A phenylalanine on one of the target's strands, flanked by a tyrosine and a scatter of serines and charged side chains, was the landmark of this binding site. The target was a secretion system C-terminal sorting domain-containing protein from Bacteroidota, and the binder was a nanobody. All structures here were modelled, and every verdict on binding came from a computed assessment of the interface, with nothing measured.

Target sequence: MKKFLLSLLGIAMLFQFATAEKPAASSKRVIDIYEQEKVLFSTSDSYSGSITKVEVYTLSWSLLLTQEYSGVYSCSTDVSTLGSGNYIVKVTTTKTSYAERFNL

Starting nanobody: QVQLQESGGGLVQAGGSLRLSCAGSGRLSDVNILAWFRQAPGKEREFVSSIQVSSGGTVYRDSVKGRFTIARDNAANAVYLQMNSLKPEDTAVYYCAAVVFRTRTIYWGQGTQVTVSS

In silico complex, binder last:
């Protein structure tokens, strides 16, 4: 698969994950991620599955760090080794994954 | 809402050990994560370790893995940081923190000084 098509399959994998996530169909997202104090705080629920992994990528989808979890509904991920800039965080659960951009 | 008070800081020689304690009071049922941060003079506050209240799952900053252990005592409403093999670069004010996800709020203690001499 080409890199843009891996981005499209990354996007298509994100489409698959976003599609699975979007049937949660409330007005509010059930996987929530925010940054504070150079820590990513991630939450999920039983519908979205328990968190097994949090990854941080460059905007071109190069992996910068990964943290594994043993199926938790909330967690903290230290991102203090990353410099200022824009990144993608991807949370993987037992049922889906979700990704968004964040700044440091 | 949530009050935190640290204790157990002090002066210790490199290679030594200290145990920090953090006593919590107030609306503790909202707390998702208990954590330790530290701040050296002239530096930004940095994450050290956390424990997830619901599961007991722990996270450590890479530079302290294998040397520091976070633990929680539900009966005492307390969280501890056992610090072993201390190095001069561990010198900082250590802050206990309580993280509430629903409001995206961090409650801070007043801090306790740890000084590691060479």

Residues are numbered sequentially along each chain, not by an antibody scheme. At the start, the nanobody's Ile33, Val99 and Phe101 gathered around that phenylalanine, the target's Phe41. The rest of CDR3 extended toward the target's Asp32, Tyr34 and Gln36, while CDR2 hydrogen-bonded to its Ser74 and Ser76, and the framework met its stretch from Glu37 to Val39. Each trial changed the working design, the best one so far.

The first trial, I106G in CDR3, ranked far worse. The binder's Ile106 had rested against the target's Gln36, and with glycine there the complex could not be modelled with confidence. Glycine removes the side chain and loosens the backbone, and either effect may have mattered.

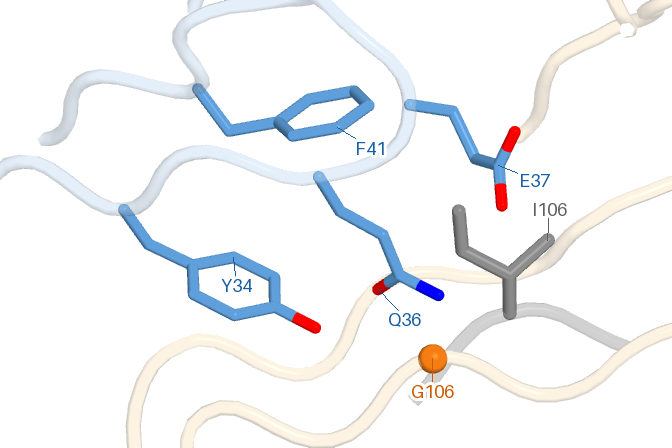
I106G near the target's Tyr34, Gln36 and Phe41, with the old side chain gray, the new residue orange and target residues blue. Dashes in these pictures mark polar contacts in a single prediction; the text follows the consensus of the predictions, so the two can differ.

F101M, also in CDR3, was predicted to bind better. Phenylalanine had lain against the target's Tyr34, Phe41, Thr43 and Ser74. Methionine kept the last three and reached Ser42, although Tyr34 dropped out in this model. A flexible hydrophobic chain probably followed this uneven surface more closely than a rigid ring. Met101 entered the working design.

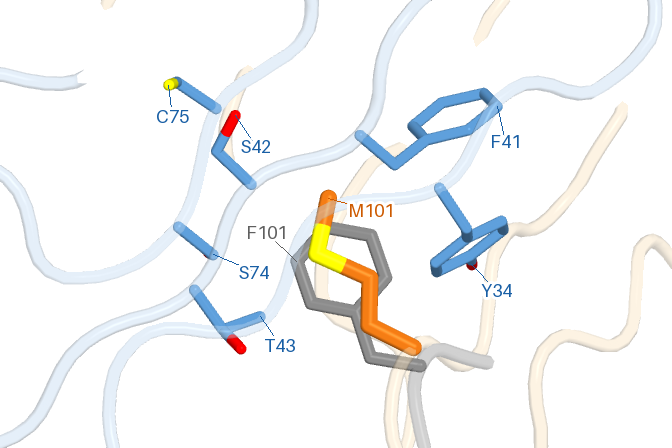
F101M among the target's Tyr34, Phe41, Ser42, Thr43 and Ser74.

With I106V, predicted affinity was far lower. In the working design, Ile106 touched the target's Phe41 as well as Gln36. Valine, one carbon shorter, reached only Gln36, and the binder's Gln52 and Met101 lost contacts with the target's Ser74. That carbon seemed to help seat the loop on Phe41, and isoleucine stayed.

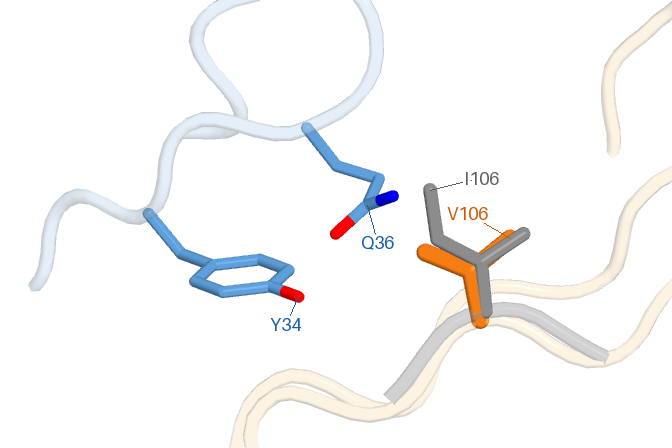
I106V beside the target's Tyr34 and Gln36, with the old binder laid onto the new pose.

R104I scored far below the working design. Arg104, in CDR3, had formed a salt bridge with the target's Asp32 and leaned on Tyr34. The variant had no reliable binding arrangement to inspect, but a short hydrocarbon side chain offers nothing to a carboxylate, which may explain the loss.

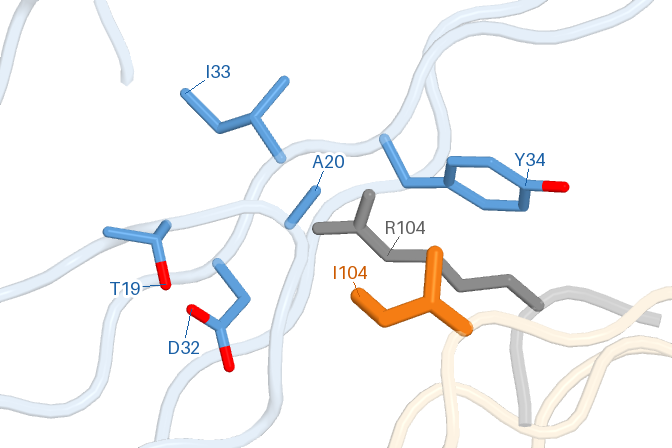
R104I near the target's Asp32, Ile33 and Tyr34.

I106L ranked worse. Leucine preserved isoleucine's contacts with the target's Gln36 and Phe41 and added Tyr34, while the binder's Met101 came away from the target's Ser74. Touching more residues did not mean fitting better. Leucine branches farther from the backbone, and its different shape may have shifted the loop.

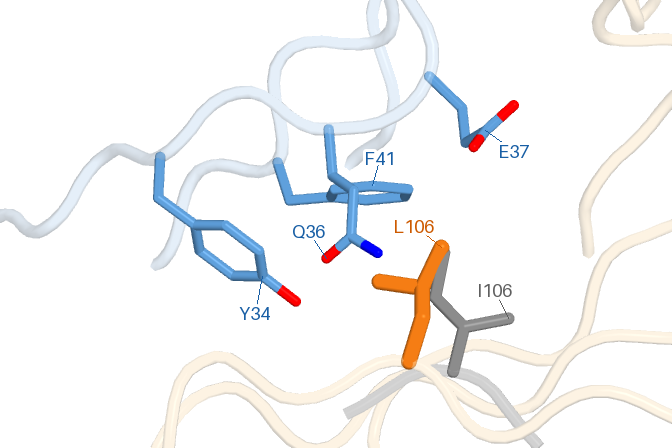
I106L beside the target's Tyr34, Gln36 and Phe41.

Predicted affinity was lower with R104K. Lysine retained the salt bridge to the target's Asp32 and the packing on Tyr34, and gained hydrogen bonds to the target's Ile33 and Tyr34. Elsewhere, Met101 again lost the target's Ser74. The local contacts did not explain the decline, though arginine's broad, flat end may suit an acid beside an aromatic ring.

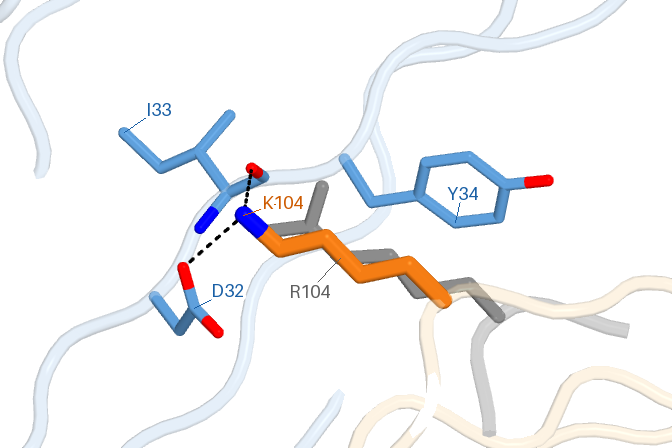
R104K with the target's Asp32, Ile33 and Tyr34.

S50R, in CDR2, was predicted to bind far worse. The small serine had hydrogen-bonded to the target's Ser76, whereas arginine left the nanobody's placement uncertain. There was probably too little room for a long, charged side chain where the proteins came so close.

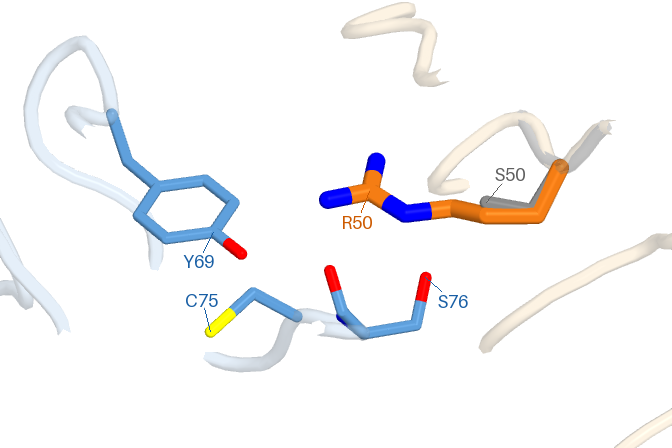
S50R near the target's Tyr69, Cys75 and Ser76, with the variant laid onto the earlier design's pose.

I106T scored below the working design. Threonine stayed on the target's Gln36 and hydrogen-bonded to Tyr34, but gave up Phe41, and the framework's Arg45 lost its salt bridge to the target's Glu37. The new polar bonds may explain why threonine cost less than the similarly sized valine, though they apparently could not replace isoleucine's packing.

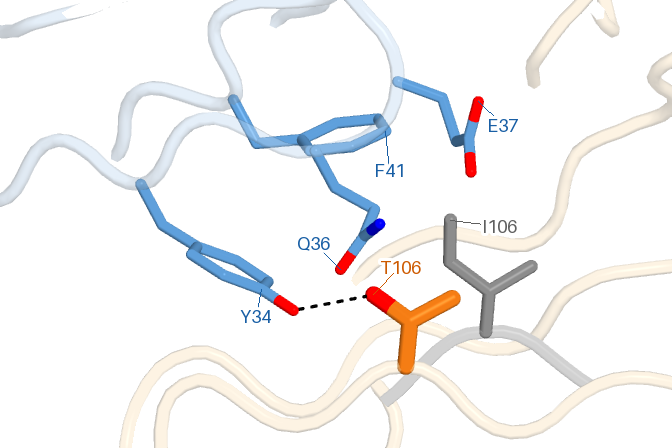
I106T beside the target's Tyr34, Gln36 and Phe41.

G57S, in CDR2, ranked better. Glycine had made no consistent contact, and serine only grazed the target's Val72. The binder's Ile33 even lost the target's Phe41, and its Gln52 lost Val72 and a bond to the Ser74 backbone. The contacts therefore did not account for the gain; serine may have steadied the loop. Ser57 was carried forward alongside Met101.

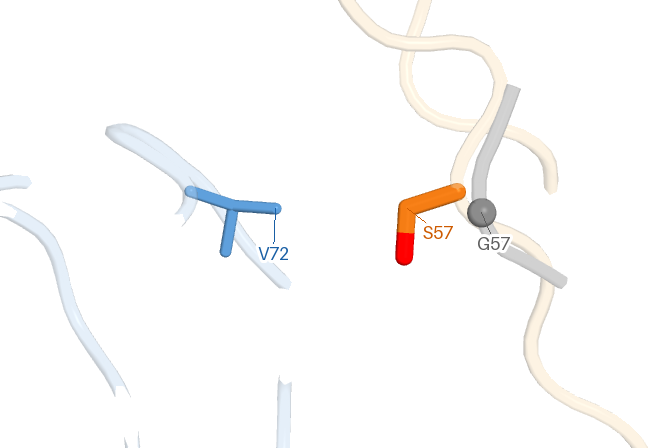
G57S next to the target's Val72.

Tried with Ser57 in place, I106V was predicted to bind far worse. Valine once more held the target's Gln36 but fell short of Phe41, and Met101 slipped off the target's Ser74. The same result in a second background strengthened the case for isoleucine's extra reach.

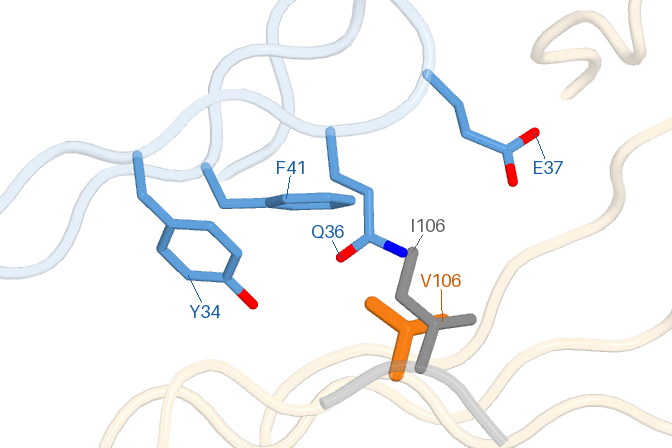
I106V near the target's Tyr34, Gln36 and Phe41.

R104Y lowered predicted affinity. Tyrosine packed against the target's Asp32 and Tyr34 and hydrogen-bonded to both, but being neutral it could not reproduce arginine's salt bridge. The binder's Glu44 also lost its pairing with the target's Lys38. Polar partners for Asp32 thus seemed more tolerable than isoleucine, though neither lysine nor tyrosine matched arginine.

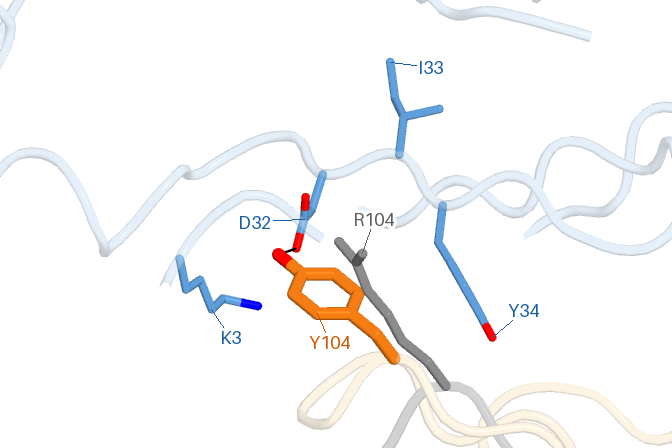
R104Y with the target's Asp32, Ile33 and Tyr34.

M101F, a return to the starting residue, ranked worse. Both side chains touched the target's Tyr34, Phe41, Thr43 and Ser74 in this comparison. With the same partners on either side, the difference presumably lay in how snugly they fitted, and methionine remained.

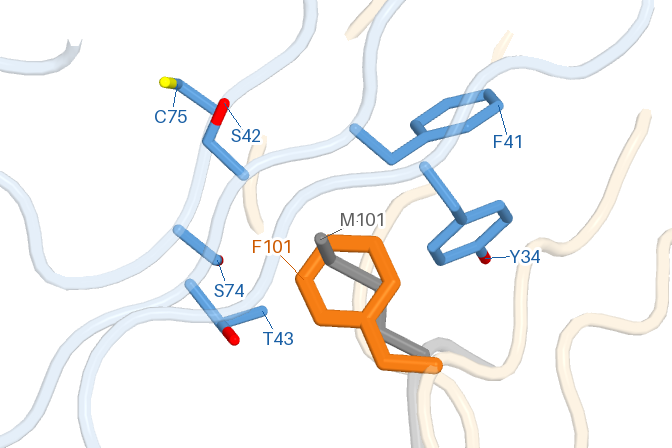
M101F among the target's Tyr34, Phe41, Thr43 and Ser74.

S29D, in CDR1, left predicted affinity about the same. Neither serine nor aspartate kept any regular contact with the target, so the added charge had no evident partner to attract or repel. The change was not adopted.

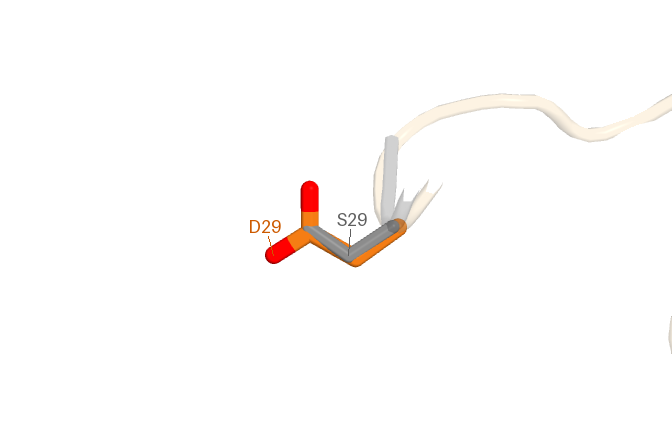
S29D, with no target residue close enough to be drawn.

S50Y scored far below the working design. Serine had been only lightly touching the target's Ser76, yet tyrosine yielded no trustworthy model of the complex. Since a long cation and an aromatic ring both fared badly here, serine's small size probably mattered more than its hydrogen bond.

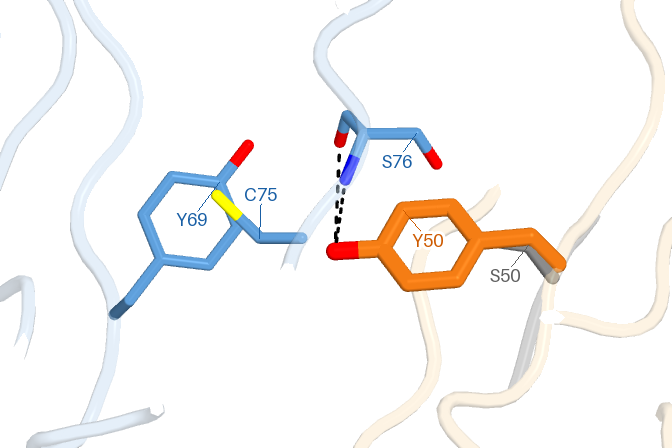
S50Y near the target's Tyr69, Cys75 and Ser76.

Q52L, in CDR2, ranked about level. Leucine exchanged glutamine's hydrogen bond to the target's Ser74 for packing on Val72 and Ser74, and the binder's Ile33 regained the target's Phe41. The added packing apparently balanced the lost bond, and the working design kept glutamine.

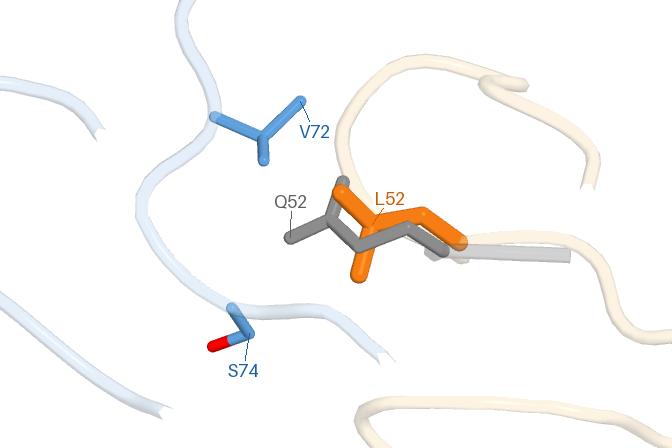
Q52L beside the target's Val72 and Ser74.

For Q52Y, predicted affinity was far lower. Where glutamine had bonded to the target's Ser74, tyrosine spread across Val72, Ser74, Cys75 and Ser76 and bonded to the Ser76 backbone. Meanwhile the binder's Ile33 lost the target's Cys75, Arg61 lost Ser80, and Met101 lost Ser74. The ring seemed to win its contacts by displacing its neighbours.

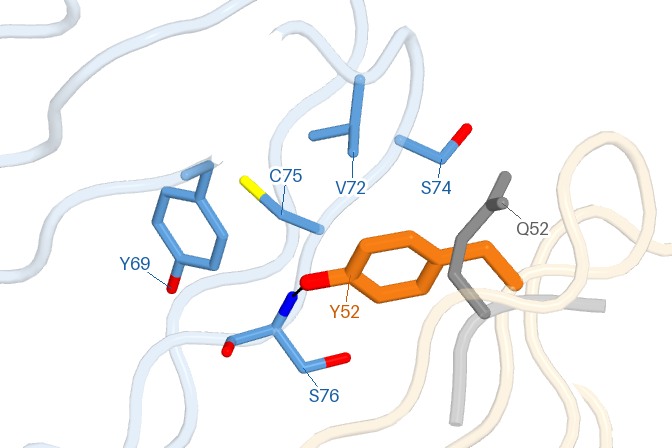
Q52Y with the target's Val72, Ser74, Cys75 and Ser76.

Q52E was predicted to bind better. Glutamate kept the hydrogen bond to the target's Ser74, added one to that residue's backbone, and packed on Val72 and Ser74. It is nearly glutamine's shape, but both of its terminal oxygens accept hydrogen bonds, which probably suited a serine offering a hydroxyl and a backbone amide. Glu52 joined the working design.

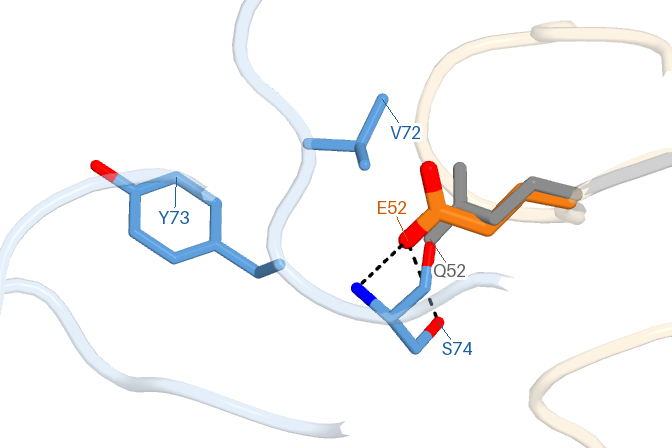
Q52E beside the target's Val72, Tyr73 and Ser74.

With Glu52 present, M101F scored below the working design. Phenylalanine covered the target's Tyr34, Phe41, Thr43 and Ser74 but missed Ser42, which methionine reached. Methionine had now led in each background tested, even when it did not touch Ser42, suggesting that its overall fit counted for more than that contact.

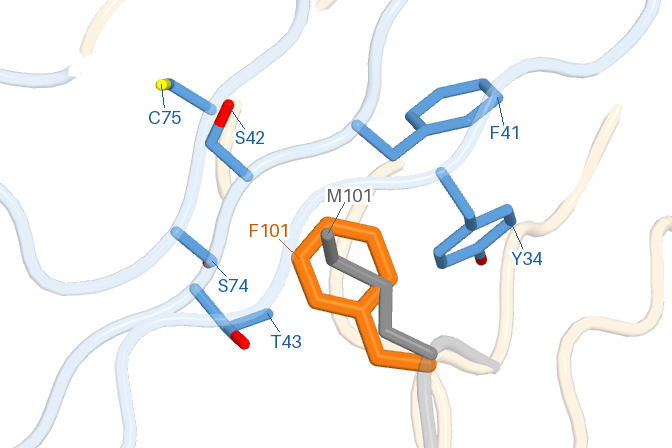
M101F among the target's Tyr34, Phe41, Ser42, Thr43 and Ser74.

The best design overall combined F101M, G57S and Q52E. It ranked far better than the starting nanobody, and its interface was predicted with confidence.

Final nanobody: QVQLQESGGGLVQAGGSLRLSCAGSGRLSDVNILAWFRQAPGKEREFVSSIEVSSGSTVYRDSVKGRFTIARDNAANAVYLQMNSLKPEDTAVYYCAAVVMRTRTIYWGQGTQVTVSS

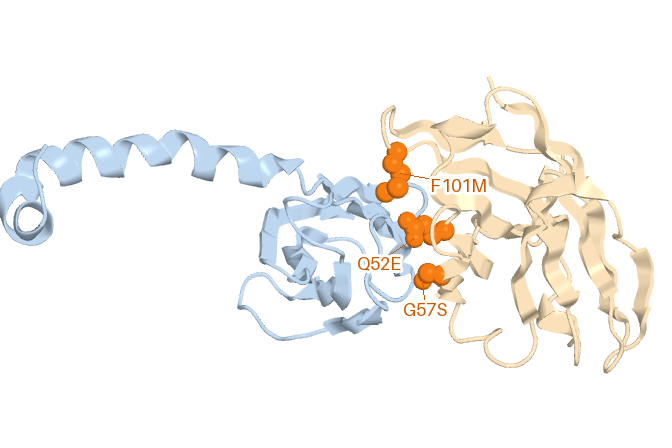
The whole final complex, with the target pale blue, the binder pale orange and the side chains that differ from the start as orange spheres.

Against this target, the predictions favored well-fitted hydrophobic side chains around its Phe41: a flexible methionine at binder position 101 and an isoleucine at 106, with Val99 alongside. They preferred arginine at 104, facing the target's Asp32 and Tyr34. In CDR2 they favored glutamate at 52 to accept hydrogen bonds from the target's Ser74, a small serine at 50 opposite Ser76, and, for less clear reasons, serine over glycine at 57.

The framework completed the modelled interface, although no trial tested it. Its Phe37, Phe47 and Trp108 supplied packing around the target's Glu37 and Val39, while its Glu44, Arg45 and Arg61 paired with the target's Lys38, Glu37 and Asp78, respectively. The changes the predictions penalized most were bulk at 50, a tyrosine ring at 52, a purely hydrophobic isoleucine at 104, and shrinking 106 to valine or glycine. Extra contacts at one position were no guarantee of higher predicted affinity, especially when neighbouring residues lost theirs.